# Editing a nanobody against a bacterial ferredoxin

The target was a bacterial ferredoxin.

Target sequence: MSDWVRVACADEVQAGTPFATTLDDDALLLARLGDDIVALEDLCTHDGSEISGGCIVDGAIECPRHGARFCLRTGEVLSPPAYEGLHVFPVRIEDGAVWVRDDRWD

Starting nanobody, numbered sequentially along the chain: EVQLVESGGGLVQPGGSLTLSCAASGSISSYAHAAWYRQAPGKKRELVAGIMSFDRTKYMDSVKGRFTISRDNAKNSVYLQMNSLRAEDTAVYYCAAKRAGPNTSAYWGQGTLVTVSS

All structures and binding outcomes here are predictions drawn from a modelled interface, not measurements.

## 1. S53F

The first step, S53F in CDR2, came out level with the starting design, which remained the baseline. The serine had only grazed target L43 and E84, whereas phenylalanine rested against these residues and T45. Binder H33 also gained a hydrogen bond to target E41, but the added contact brought no predicted advantage.

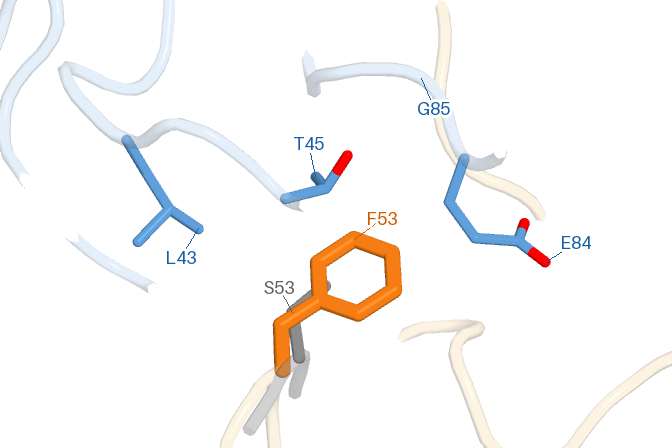
S53F beside target L43, T45, E84 and G85, with the old side chain in gray, the new one in orange and target residues in blue. Dashes in these pictures mark polar contacts in a single prediction; the text follows the consensus of the predictions, so the two can differ.

## 2. R56L

R56L, also in CDR2, came out behind in the prediction and was dropped. The arginine had formed a salt bridge with target E41, despite lying near the like-charged target R104. With leucine, the binder could not be placed reliably, which suggested that the charge pair helped to position it.

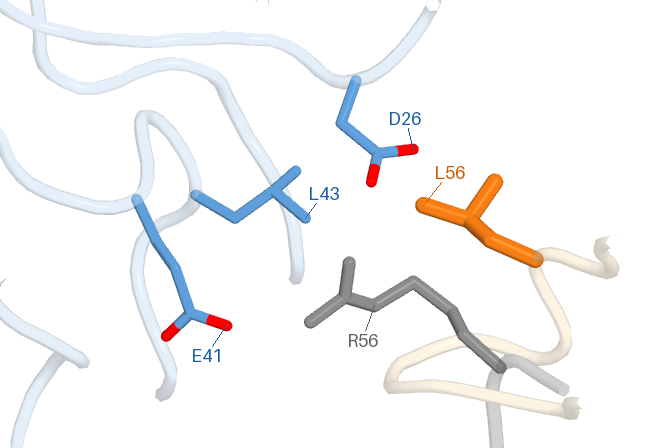
R56L with target D26, E41 and L43.

## 3. H33N/R56V

Pairing a CDR1 edit with a CDR2 edit, H33N/R56V fell far behind the baseline. Binder H33 had lain against target H87, R104 and W105, and its ring was now removed along with the charge of binder R56. No dependable binding arrangement emerged, and the cost could not be divided between the edits.

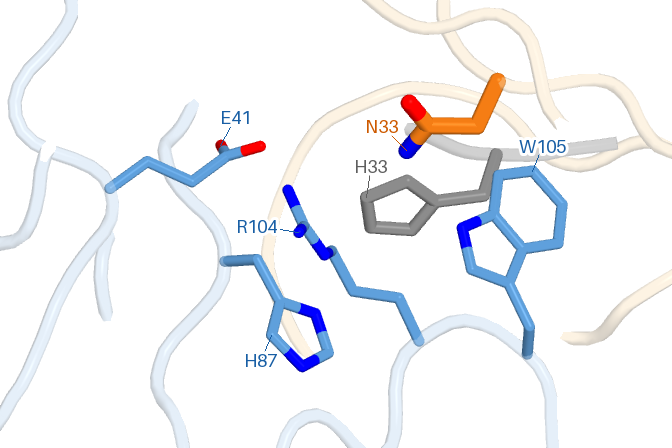
H33N with target E41, H87, R104 and W105.

## 4. R56Y/K58F/K98N

The prediction put R56Y/K58F/K98N, spanning CDR2 and CDR3, far behind. In the baseline, binder R56 paired with target E41, binder K58 lay against target W105, and binder K98 touched target R104 while hydrogen-bonding to the backbone of target D103. With all these positive side chains replaced, the binder's position became uncertain, and no single edit could be blamed.

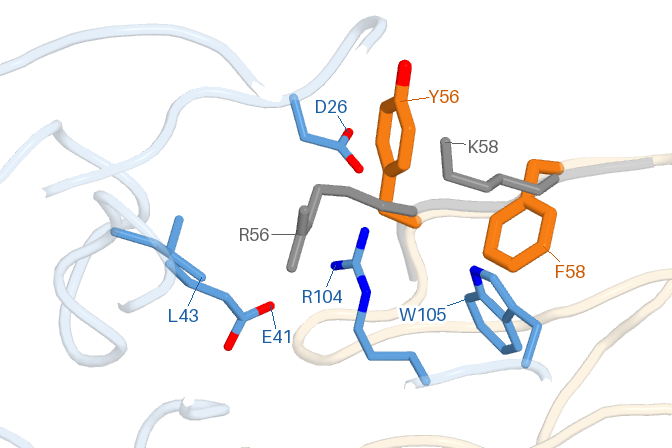
R56Y/K58F laid onto the earlier design's pose, with target D26, E41, L43, R104 and W105.

## 5. Y31N/K58W/G101L

Y31N/K58W/G101L changed a residue in each CDR and came out far behind, leaving the starting design as the baseline. Binder Y31 had made no consistent contact, K58 had leaned on target W105, and G101 had skimmed target T74, L86, H87 and V88. The larger residues at 58 and 101 may have crowded the interface, but the modelled complex was too uncertain to show this.

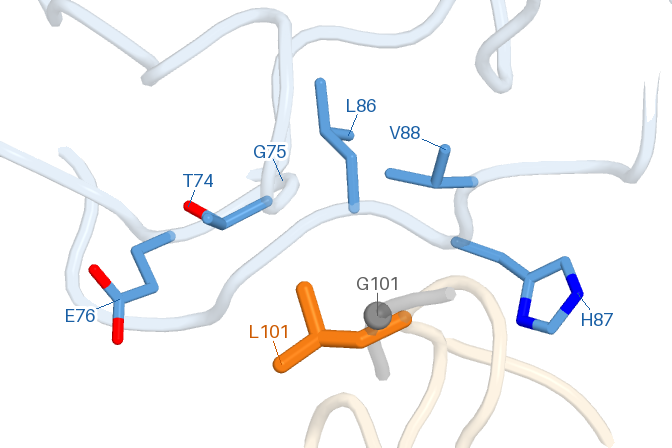
G101L laid onto the earlier design's pose, with target T74, G75, E76, L86, H87 and V88.

## 6. H33Y

H33Y in CDR1 came out far ahead in the prediction and became the baseline. Tyrosine kept the histidine's contacts with target H87, R104 and W105, and also reached target E41, both packing against it and forming a hydrogen bond. Elsewhere, binder R56 met target L43, binder A100 traded target G85 for H87, and the backbone of binder G101 hydrogen-bonded to that same histidine. The larger ring probably filled this site better and helped the neighbouring loops settle.

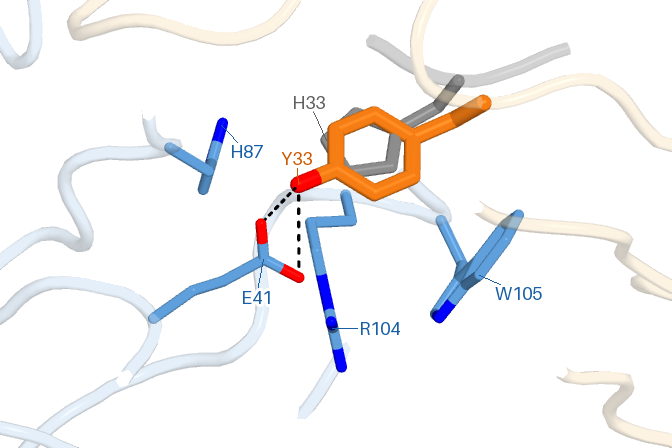
H33Y among target E41, H87, R104 and W105.

## 7. F54T

With F54T in CDR2, the design finished far behind the new baseline. Phenylalanine had covered a target loop comprising L43, T45, H46, D47 and G48, of which threonine reached only L43. Binder Y33 also lost target H87, and binder R56 lost target L43. A small polar side chain apparently could not replace the broad aromatic face.

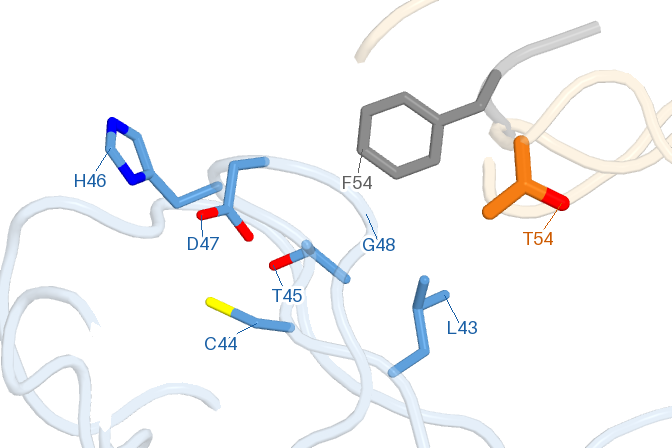
F54T beside the target loop running from L43 to G48.

## 8. A35V/R56D/G101Y

A35V/R56D/G101Y, with an edit in every CDR, came out far behind. Valine at 35 touched target W105 as alanine had. Aspartate at 56 gave up the salt bridge to target E41 and put a negative charge near target D26. Tyrosine at 101 lay against target T74, G75, E76 and G85, but the backbone hydrogen bond to target H87 was gone.

The binder shifted, its M52 and K58 leaving target W105 and the lysine pairing with target D26. Charge repulsion and added bulk were both plausible causes, though neither was isolated.

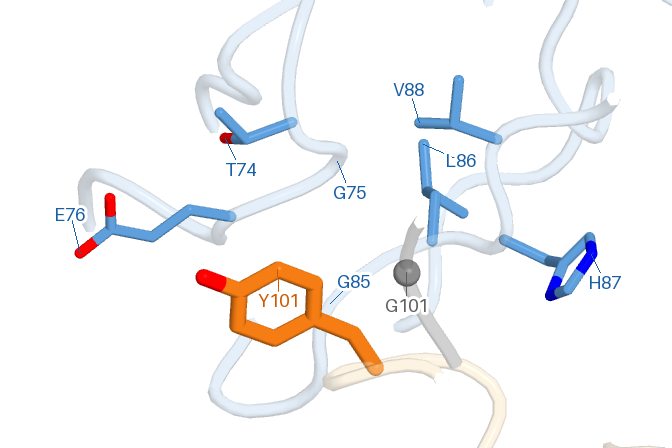
G101Y with target T74 to E76 and G85 to V88.

## 9. S53D

S53D in CDR2 left the design behind in the prediction. Where serine had only brushed target L43, aspartate sat close to the negative target E84. Binder Y33 lost its packing against target E41 and H87, and binder K98 its hydrogen bond to the target D103 backbone. Since the much larger phenylalanine had been tolerated here in step 1, charge was a likelier cause than size.

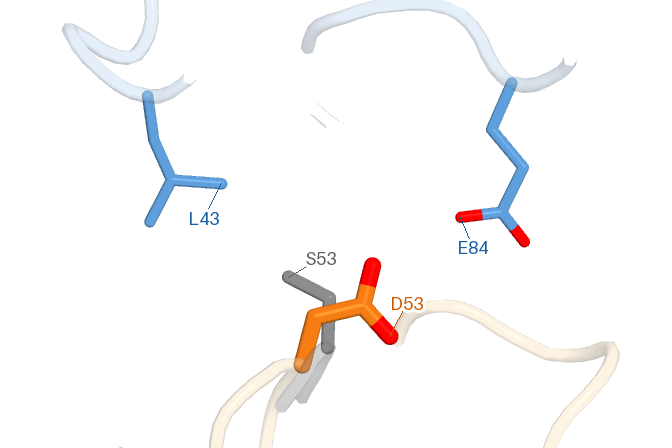
S53D with target L43 and E84.

## 10. Y33H/R56I

The CDR1 and CDR2 edits Y33H/R56I came out far behind, so the H33Y design stayed the baseline. Histidine still hydrogen-bonded to target E41 but no longer packed against it. Isoleucine could not form the arginine's salt bridge and scarcely reached target L43. Steps 2 and 6 suggested that both edits contributed, and a hydrogen bond from position 33 was evidently not enough to compensate.

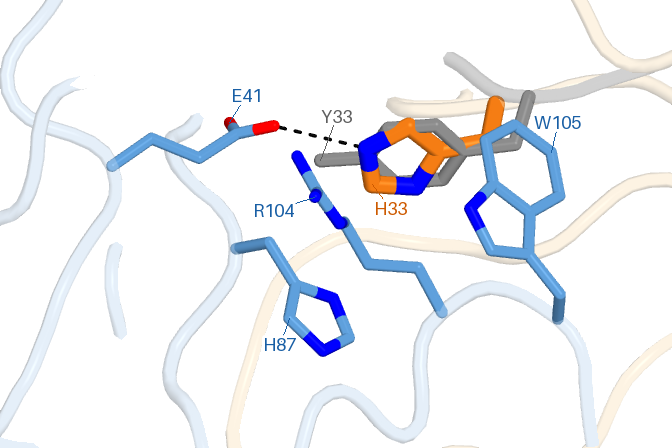
Y33H with target E41, H87, R104 and W105.

## 11. K98R/P102K

K98R/P102K in CDR3 moved ahead in the prediction, and both edits were carried forward. Arginine at 98 stayed against target R104 and hydrogen-bonded to its backbone, where lysine had bonded to that of target D103. Lysine at 102 kept the proline's contact with target V88 but not with T74. Binder G101 gained backbone-to-backbone hydrogen bonds with target L86 and V88, while binder Y33 ceased to pack against target E41. This step alone could not show which edit mattered.

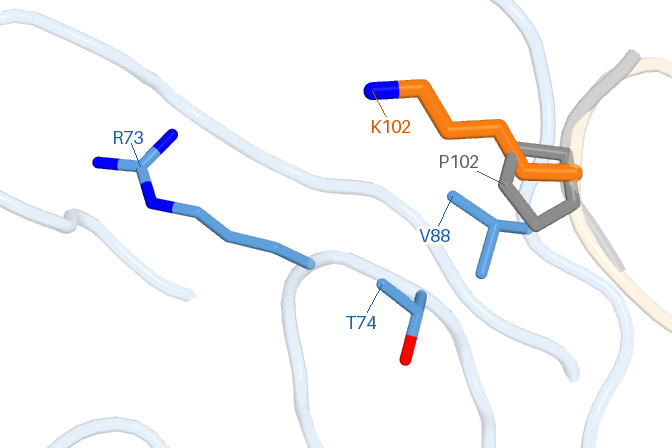
P102K beside target R73, T74 and V88.

## 12. A100M

A100M in CDR3 ended far behind the baseline and was discarded. Methionine kept the alanine's contacts with target L86 and H87 and added T45 and G85, while binder K58 gained a salt bridge with target D102. Binder G101, however, lost its backbone hydrogen bond with target L86. The long side chain may have disturbed the seating of the loop, but the contacts did not explain so large a drop.

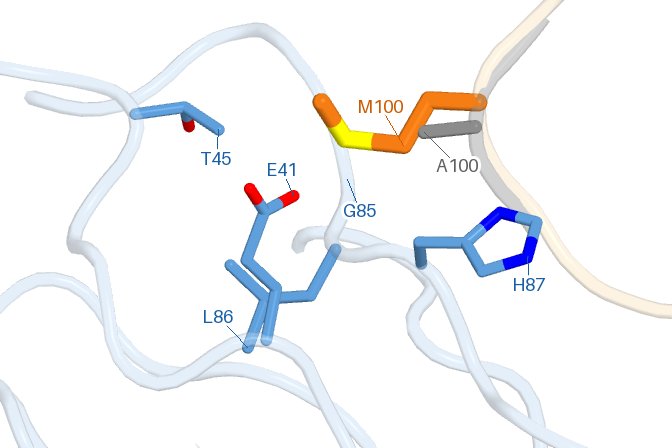
A100M with target E41, T45, G85, L86 and H87.

## 13. S30G/Y33F/S53F

The prediction placed S30G/Y33F/S53F, in CDR1 and CDR2, ahead, making it the baseline. Position 30 only grazed target E84 before and after. Phenylalanine at 33 lost the hydrogen bond to target E41 but packed against it, along with H87, R104 and W105, so the hydroxyl was dispensable in this setting. Binder F53 settled against target T45 and E84, where serine had made no lasting contact. S53F alone had been neutral in step 1, and the gain could be credited only to the combination.

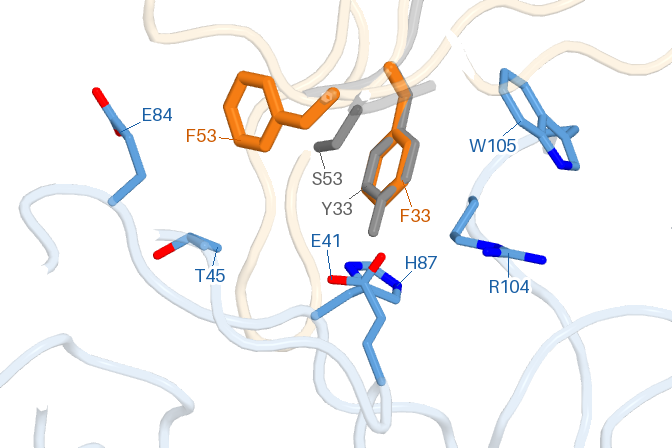
Y33F/S53F with target E41, T45, E84, H87, R104 and W105.

## 14. K102P

K102P restored the CDR3 proline and came out about even, so the baseline kept its lysine. Proline touched target T74 as well as V88. Binder R56 lost target L43, and binder G101 lost its backbone pairing with target L86 and V88, at no evident net cost. This pointed to K98R as the likelier source of the gain in step 11, although the background had since changed.

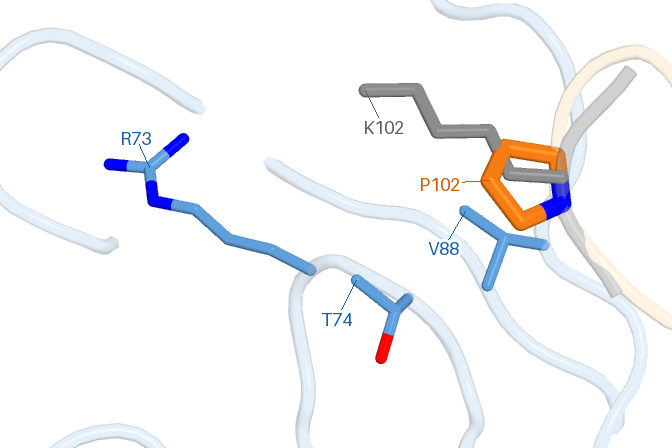
K102P beside target R73, T74 and V88.

## 15. M52F

M52F in CDR2 came out behind and was not kept. Either side chain lay against target W105, but the neighbours rearranged. Binder F53 moved from target E84 to E41 and L43, while binder R56 lost both its salt bridge to target E41 and its contact with L43. The rigid ring probably fitted less easily than the flexible methionine.

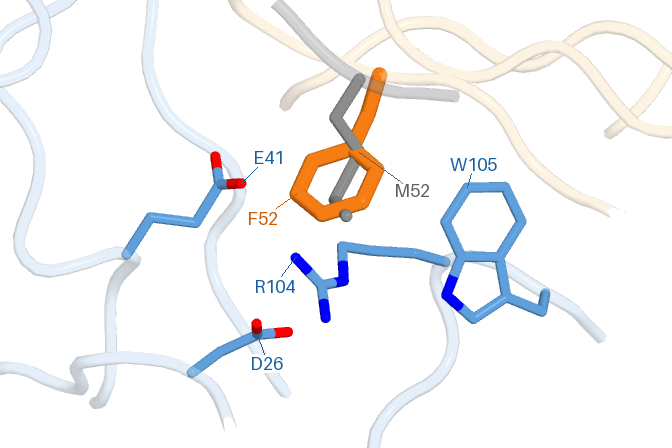
M52F with target D26, E41, R104 and W105.

## 16. F33H/R98K/K102P

F33H/R98K/K102P returned CDR1 and CDR3 positions to their starting residues and fell far behind in the prediction. Histidine no longer reached target E41, lysine bonded to the backbone of target D103 instead of R104, and proline regained target T74. Binder R56 lost target L43, and binder G101 its backbone bond with target V88. Because K102P alone had been neutral, the loss probably arose at 33, 98 or both.

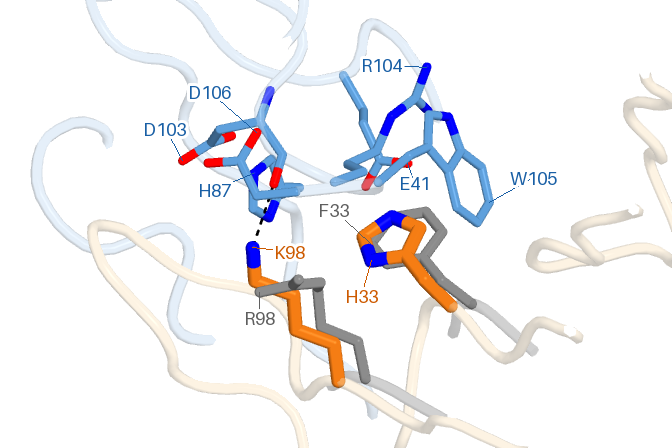
F33H/R98K with target E41, H87 and D103 to D106.

## The resulting design and what the target favors

The best design came from step 13. It carried S30G/H33F/S53F/K98R/P102K relative to the start, came out far ahead of it in the prediction, and had a confidently modelled interface.

Final sequence: EVQLVESGGGLVQPGGSLTLSCAASGSISGYAFAAWYRQAPGKKRELVAGIMFFDRTKYMDSVKGRFTISRDNAKNSVYLQMNSLRAEDTAVYYCAARRAGKNTSAYWGQGTLVTVSS

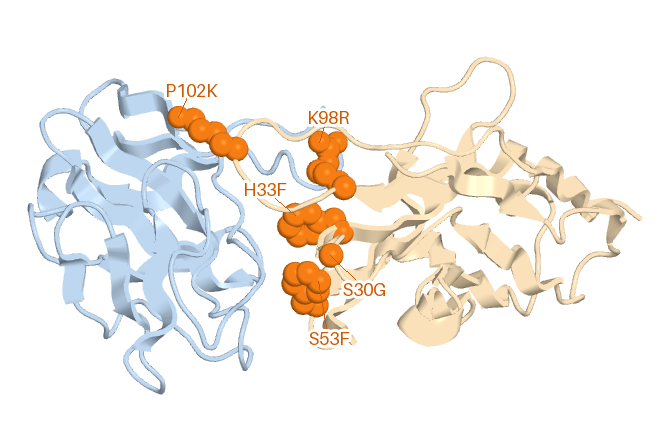
The whole final complex, with the target in pale blue, the binder in pale orange and the side chains that differ from the start as orange spheres.

The modelled interface centred on target W105, which was surrounded by binder F33, A35, L47, M52 and K58, with framework Y37 hydrogen-bonding to its backbone. The predictions favored tyrosine or phenylalanine over histidine at binder position 33, between target E41, H87, R104 and W105. They also favored a broad aromatic face at 54 over the target loop from L43 to G48, and flexible methionine over phenylalanine at 52.

Arginine suited binder position 56, where it finally paired with target D26 and E41; every variant lacking it fell behind, though most carried other edits. In CDR3, the predictions favored small alanine at 100 and, less certainly, arginine at 98 and glycine at 101, whose backbone lay along target L86 to V88. Position 102 accepted lysine or proline, and 53 serine or phenylalanine.

The predictions argued against negative charge near target E84 or D26, against shrinking binder F54, and against added bulk at 100 and possibly 101. Extra contact alone did not reliably improve predicted binding.